The binder covers a patch of strands, loops and a little helix on a DUF551 domain-containing protein from an unclassified Fibrobacter. Nonpolar side chains make up much of this surface, with acidic ones alongside them.

Target sequence: MAIELHHLHPSHDDELTRLKSRIAELERMDTEHTLQIAKMNGYIHHLEEERRWRKCCEGLPSKGQRVLFLAKYKTDKVREWIGDFRHIDGMEIGFAVFYASTPGWGCEFLIDEVIGWMPLPSAPKED

Starting minibinder, 69 residues: GLSRAEQLEEVVVAVNQMLRSPGFDARAVLAWIDRKQREFNRNFPDPADQRAGRKQLDRIRAAVRRRAA

Backbone model:
Amino acid sequence: MAIELHHLHPSHDDELTRLKSRIAELERMDTEHTLQIAKMNGYIHHLEEERRWRKCCEGLPSKGQRVLFLAKYKTDKVREWIGDFRHIDGMEIGFAVFYASTPGWGCEFLIDEVIGWMPLPSAPKED
Amino acid sequence: GLSRAEQLEEVVVAVNQMLRSPGFDARAVLAWIDRKQREFNRNFPDPADQRAGRKQLDRIRAAVRRRAA
């Protein structure tokens, strides 16, 4: 018994072709979304690390690094300061300070006076 | 006059030079640090400054004692 090729129902073949194309498109979109999510998670992790308060016993800033830090100026309450980290090393005993940049004058804080610090954000880029 | 940080830095630099000297004498260096602490306290009468300076100078003393051990 011979069966014609029309028995394969051309409208079903067209629908099957359309469905396969749609599946391929969805798979490409899923791949793109997966990559996007990975990039966003990496960026979230980066932002979280930049905003964490760090104790000096965990690590110190780099020489000249701009920082936000918590310290008490003499008997005043603890407050946030903006400034930089300065140090002299290369010898057996090092020396380092946090220097607060206040309008019109500045003050220094010894490491023991600093409760915590974090890097300042980078300056906005020009367009 | 020198700031707190500047005076303490001068002590750190001088002690590092003394530690490298072939005639290093821990007892003499510790006595010198005691004199620098008295000078610091005269220059900075505020008790908060004196406490901060003492903590830093005590770390320097600890380093000197470790070297002598």

The binder's helix 1 lies across the target's Ile88, Met91, Ile93, Phe95 and Leu110, with its start beside Glu108. Helix 3 also reaches Ile93 and Phe95, along with the target's charged Lys74, Glu92, Asp112 and Glu113. All structures here are predicted, and each effect on binding is a computed judgment of the modelled interface, not a measurement.

## Mutant 1: A28S, K55R

With A28S and K55R, predicted binding is stronger than for the starting design. Lys55, on helix 3, only rests against the target's Asp112, whereas arginine adds a salt bridge to it. The binder's Arg59 gives up its own bridge to Asp112 and hydrogen-bonds to the target's Gly94 backbone. Position 28, on helix 2, has no lasting target contact, so Arg55 is the likelier cause, though it is not tested alone. Both swaps carry forward.

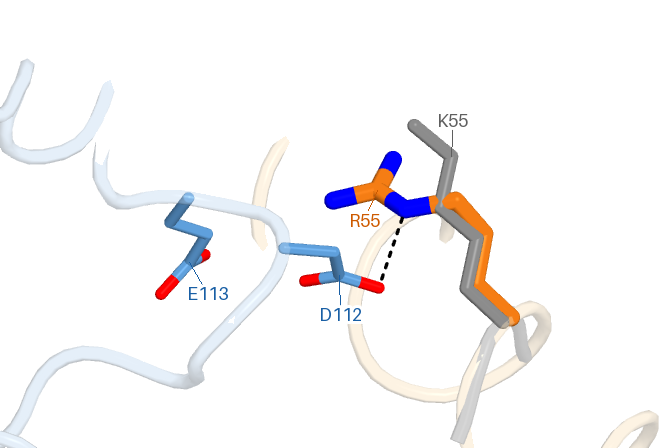
K55R beside Asp112 and Glu113, with the old side chain gray, the new one orange and target residues blue. Each close-up shows one of several predicted models, with close polar atoms joined by dashes; only those that persist from model to model count as bonds in the text.

## Mutant 2: L8F, E9F

L8F and E9F weaken predicted binding relative to the best design so far, and are dropped. Both helix 1 positions keep their target partners: Phe95 and Leu110 for position 8, Ile88 and Phe95 for position 9. Aromatic rings seem reasonable on this nonpolar surface, and the contacts do not explain the loss.

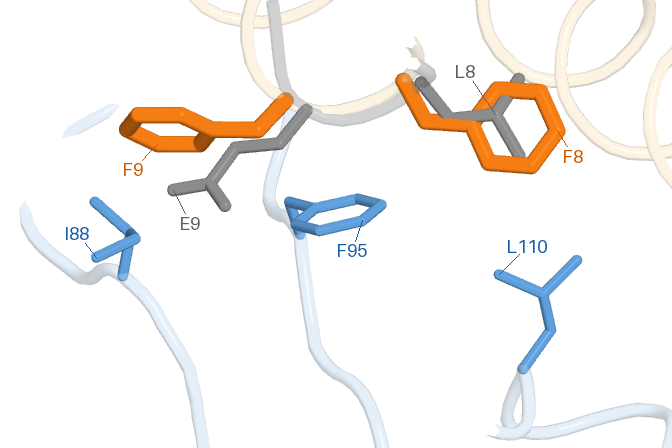
L8F and E9F with the target's Ile88, Phe95 and Leu110.

## Mutant 3: A48V, A52L, R67Y

The helix 3 swaps A48V, A52L and R67Y make predicted binding much weaker. The binder cannot be placed reliably, so only the old contacts offer clues. Ala48 has no regular partner and Ala52 just grazes the target, but Arg67 forms a salt bridge with the target's Glu92, which neutral tyrosine cannot reproduce.

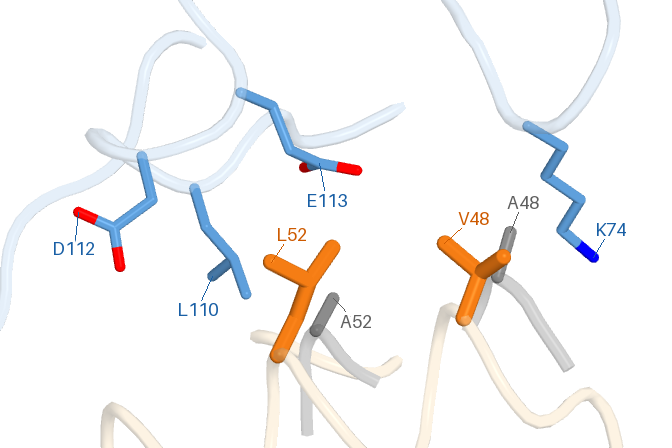
A52L and A48V with the target's Lys74, Leu110, Asp112 and Glu113.

## Mutant 4: V15I, A48L

After V15I and A48L, predicted binding is weaker. Position 15, on helix 1, only brushes the target's Ile93 with either side chain. Leu48 gains a contact with the target's Lys74, while the salt bridge to Asp112 passes from the binder's Arg55 back to Arg59. A new contact need not improve an interface.

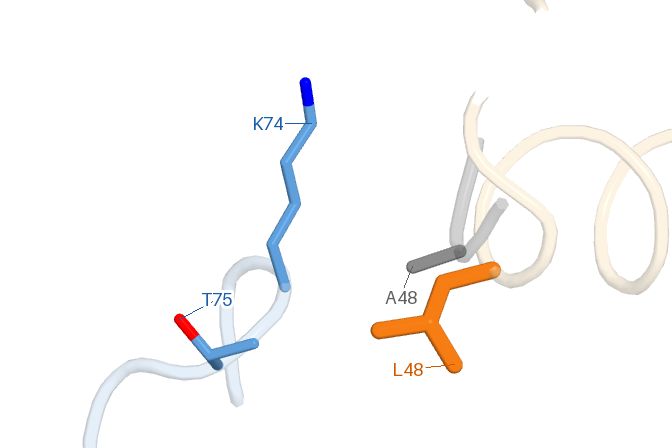
A48L with the target's Lys74 and Thr75.

## Mutant 5: A5L, L8F, R55H

Combining A5L, L8F and R55H gives far weaker predicted binding, and the binder's position becomes uncertain. Ala5 and Leu8 both sit against the target's Phe95, so enlarging them may crowd helix 1. Histidine, which is mostly uncharged, is also unlikely to keep Arg55's salt bridge.

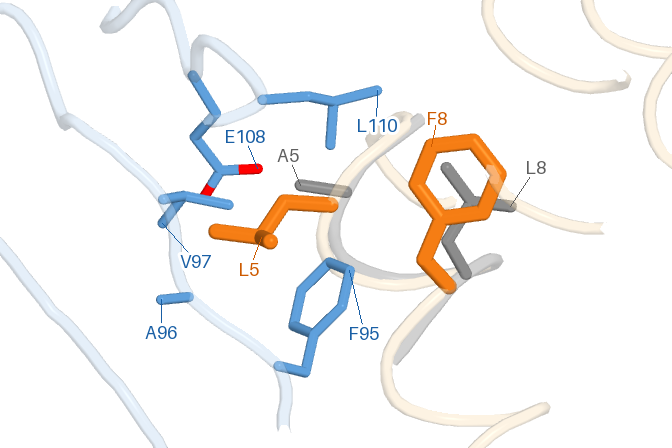
A5L and L8F, laid onto the earlier design's pose, with the target's Phe95, Glu108 and Leu110.

## Mutant 6: S3G, V15L, R59H

S3G, V15L and R59H weaken predicted binding sharply, leaving no trustworthy complex. Ser3, in the loop before helix 1, hydrogen-bonds to the target's Glu108, and glycine has no hydroxyl to offer. Histidine may be too short to reach the target's Gly94 backbone as Arg59 does. The part played by Leu15 is unknown.

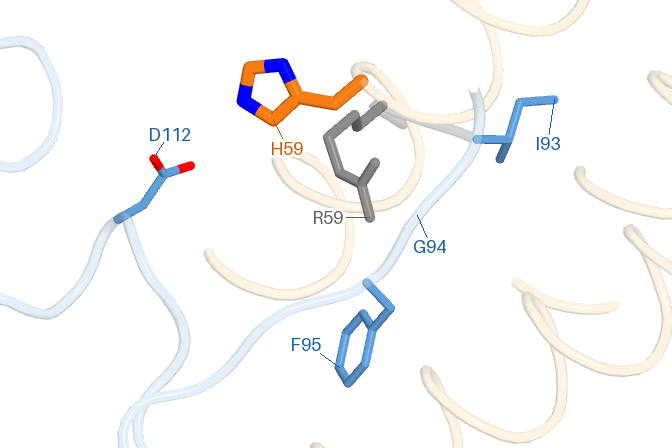
R59H with the target's Ile93, Gly94, Phe95 and Asp112.

## Mutant 7: V12L, A48D

For V12L with A48D, predicted binding is much weaker, and no dependable placement emerges. Val12 nestles against the target's Ile93 and Phe95, where a longer side chain may not fit. Asp48 also adds negative charge to a binder facing an acidic site, so either swap could be responsible.

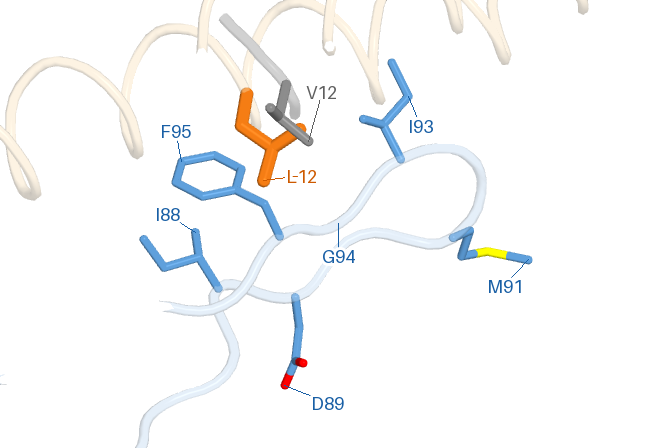
V12L with target residues including Ile88, Ile93 and Phe95.

## Mutant 8: A48V, D49N, R55H

A48V, D49N and R55H together leave predicted binding far weaker. Val48, like alanine, finds no lasting partner, and Asn49 loses the salt bridge to the target's Lys74. His55 still touches the target's Asp112, but a hydrogen bond replaces the salt bridge. Losing both charge pairs with no new packing plausibly explains the drop.

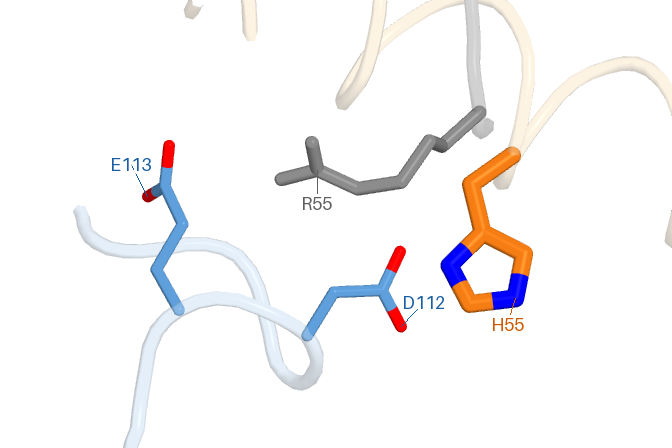
R55H with the target's Asp112 and Glu113.

## Mutant 9: L19W, D49N

With L19W and D49N, predicted binding weakens greatly and the docking is unreliable. Leu19, on helix 1, leans on the target's Ile93, and tryptophan may be too bulky there. D49N again removes the charge that pairs with the target's Lys74.

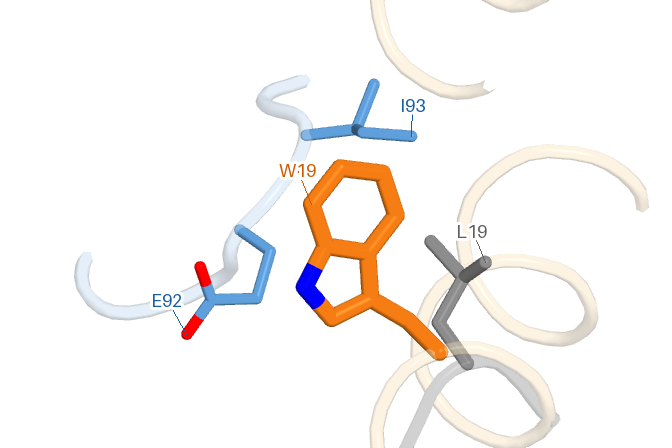
L19W with the target's Glu92 and Ile93.

## Mutant 10: A48D, A52I, Q56I

The swaps A48D, A52I and Q56I yield much weaker predicted binding, with no credible arrangement of the chains. Gln56, on helix 3, touches the target's Leu110 and hydrogen-bonds to Asp112, a bond that isoleucine's side chain cannot make. Bulk at position 52 or charge at 48 may add to the cost.

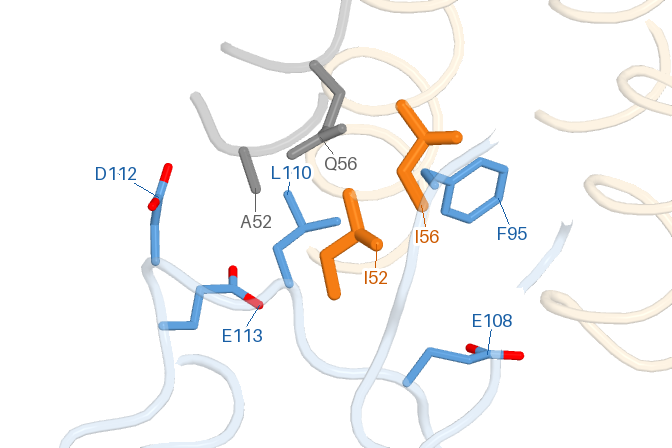
Q56I and A52I with the target's Phe95, Leu110, Asp112 and Glu113.

## Mutant 11: E9Y, R55K, R67M

When E9Y, R55K and R67M are combined, predicted binding is far weaker. Tyr9 keeps glutamate's contacts with the target's Ile88 and Phe95. Lys55 and Met67 still touch the target's Asp112 and Glu92, respectively, but neither forms a salt bridge. Those losses may outweigh the bridge that the binder's Arg59 regains with Asp112.

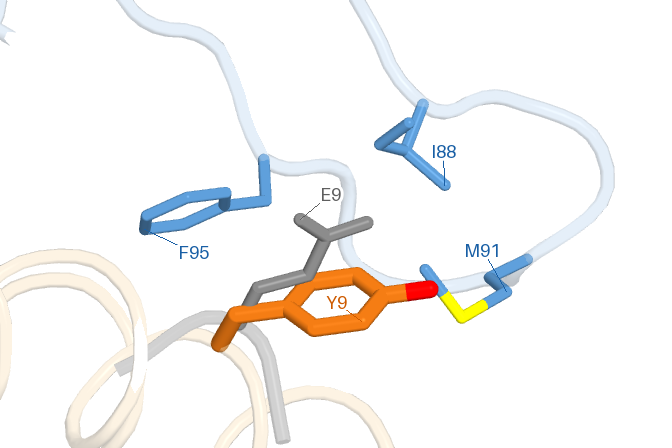
E9Y with the target's Ile88, Met91 and Phe95.

## Mutant 12: A52F, I60L

A52F and I60L make predicted binding much weaker, and the modelled complex is too uncertain to read. Ala52 skims the target's Leu110 and Glu113, perhaps leaving no room for a ring. Ile60 rests on the target's Ile93, where leucine's different branching could also matter.

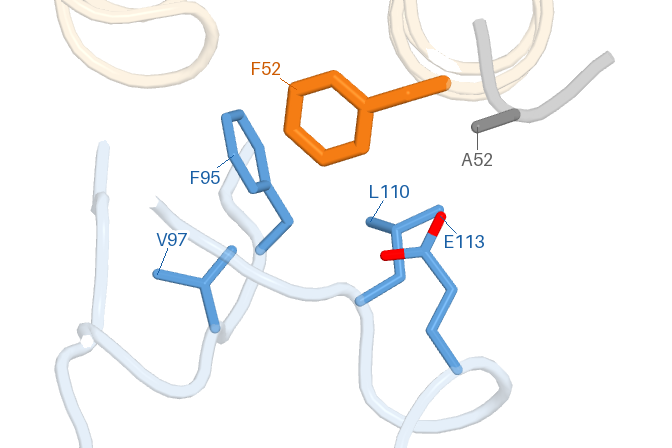
A52F with the target's Phe95, Val97, Leu110 and Glu113.

## Mutant 13: E6Q, L8S, L19A

On helix 1, E6Q, L8S and L19A bring far weaker predicted binding and no reliable placement. Neutralizing Glu6 should ease repulsion from the target's nearby Glu108. However, the other swaps remove leucines that cover the target's Phe95, Leu110 and Ile93, which probably costs much more.

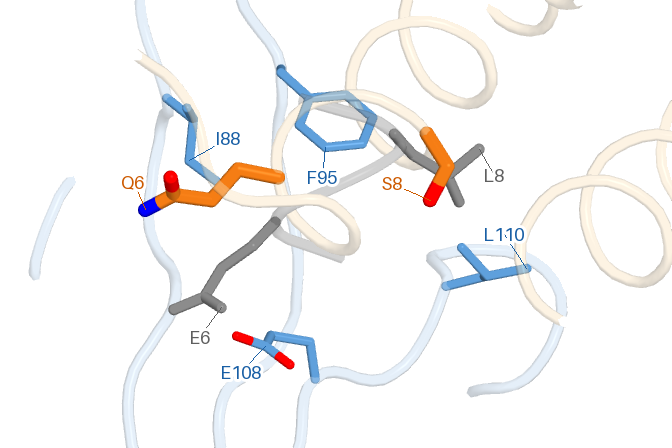
L8S and E6Q with the target's Ile88, Phe95, Glu108 and Leu110.

## Mutant 14: E9A, V12F, N16E

Following E9A, V12F and N16E, predicted binding is much weaker. Phe12 touches more of the target than valine does, but Ala9 no longer reaches the target's Ile88. Asn16's hydrogen bonds to the target backbone at Glu92 and Ile93 give way to bonding between Glu16 and the Met91 backbone. The binder's Leu19 also leaves Ile93, suggesting a disturbed fit along this target loop.

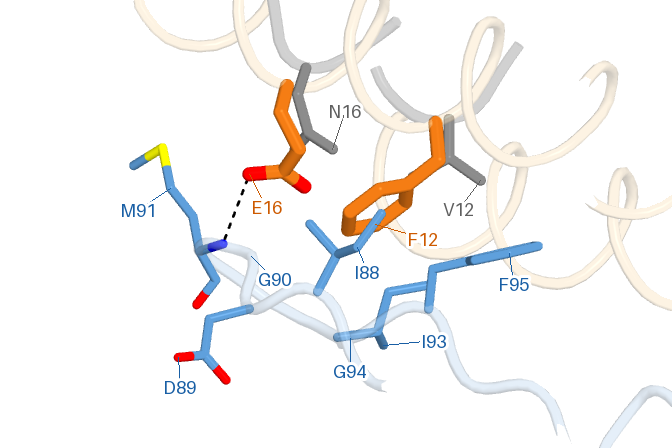
V12F and N16E with target residues including Gly90, Met91, Ile93 and Phe95.

## Mutant 15: L8F, R55Q, R59K

L8F, R55Q and R59K weaken predicted binding greatly, with the binder's location in doubt. Glutamine cannot form Arg55's salt bridge, and lysine may not preserve Arg59's hydrogen bond to the target backbone. L8F again appears in a losing mutant, although never by itself.

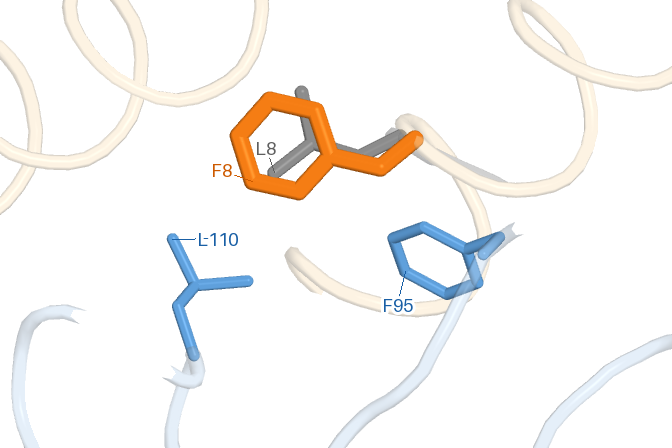
L8F with the target's Phe95 and Leu110.

## Mutant 16: E9L, D49H, I60V

With E9L, D49H and I60V, predicted binding is much stronger than for mutant 1, until now the best design so far. Leu9 meets the target's Ile88 and Phe95, plausibly covering them without glutamate's charge or an aromatic ring's bulk. Val60 stays on the target's Ile93, while His49 gives up the Lys74 bridge and only grazes Glu113.

Elsewhere on helix 3, Ala52 settles against the target's Leu110, Asp112 and Glu113, while Arg55 loses its salt bridge and Arg59 its hydrogen bond to Gly94. Better packing may more than repay these polar losses. All three swaps carry forward.

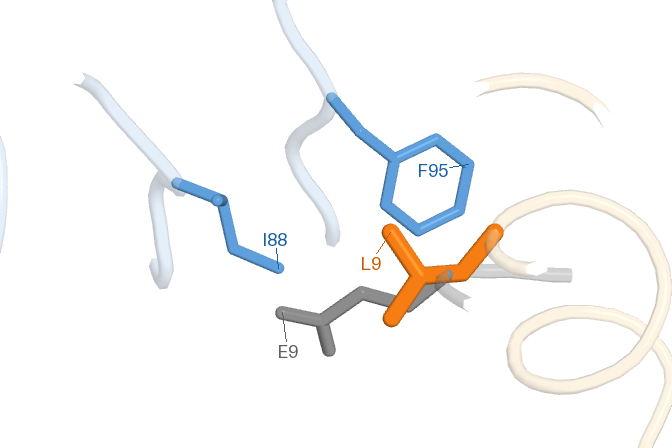
E9L with the target's Ile88 and Phe95.

## Mutant 17: L9E, H49D

L9E and H49D undo two of those swaps, and predicted binding becomes far weaker. Glu9 touches the target's Phe95 but not Ile88, and Asp49 hardly reaches Lys74. The binder's Ala5 and Ala52 lose packing, although Arg55 recovers its salt bridge. Val60 is therefore not enough: the gain needs Leu9, His49 or both.

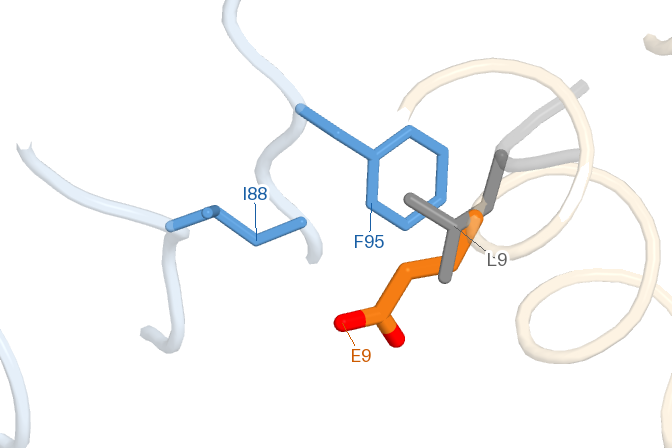
L9E with the target's Ile88 and Phe95.

## What this target wants

Mutant 16 is the best design overall, carrying E9L, A28S, D49H, K55R and I60V. Its interface is modelled with confidence, and its predicted binding is far stronger than the starting design's.

Final sequence: GLSRAEQLLEVVVAVNQMLRSPGFDARSVLAWIDRKQREFNRNFPDPAHQRAGRRQLDRVRAAVRRRAA

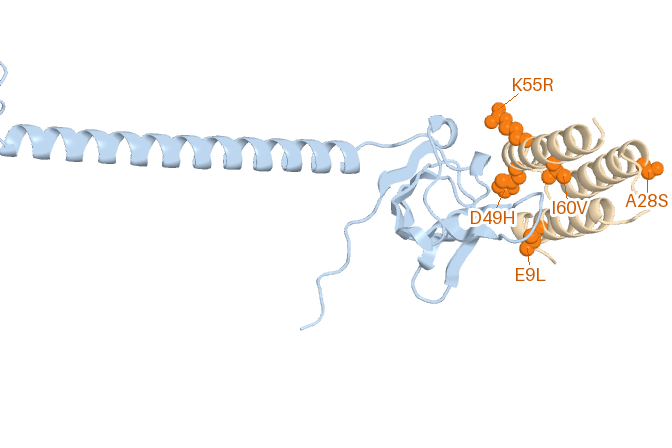
The final complex, with the target pale blue, the binder pale orange and side chains that differ from the start as orange spheres.

The predictions favor small to medium aliphatic side chains over the target's Ile88, Ile93, Phe95 and Leu110. The binder supplies Ala5, Leu8, Leu9, Val12 and Leu19 from helix 1, and Ala52, Val60 and Ala63 from helix 3. Leu9 is best kept with His49, since their effects are not separated.

Around this core, the favored design uses hydrogen bonds and positive charge. The binder's Asn16 bonds to the target's loop backbone and Ser3 to Glu108, while Arg4, Arg59 and Arg67 pair with the target's Glu113, Asp112 and Glu92, respectively. Arg55 stays against Asp112, but its salt bridge is dispensable, as is the one to Lys74.

The predictions disfavor aromatic bulk at binder positions 8, 9, 12, 19 and 52, shrinking the core leucines, and replacing Asn16 or the helix 3 arginines. Because every mutant combines swaps, these warnings describe patterns rather than proven effects of single residues.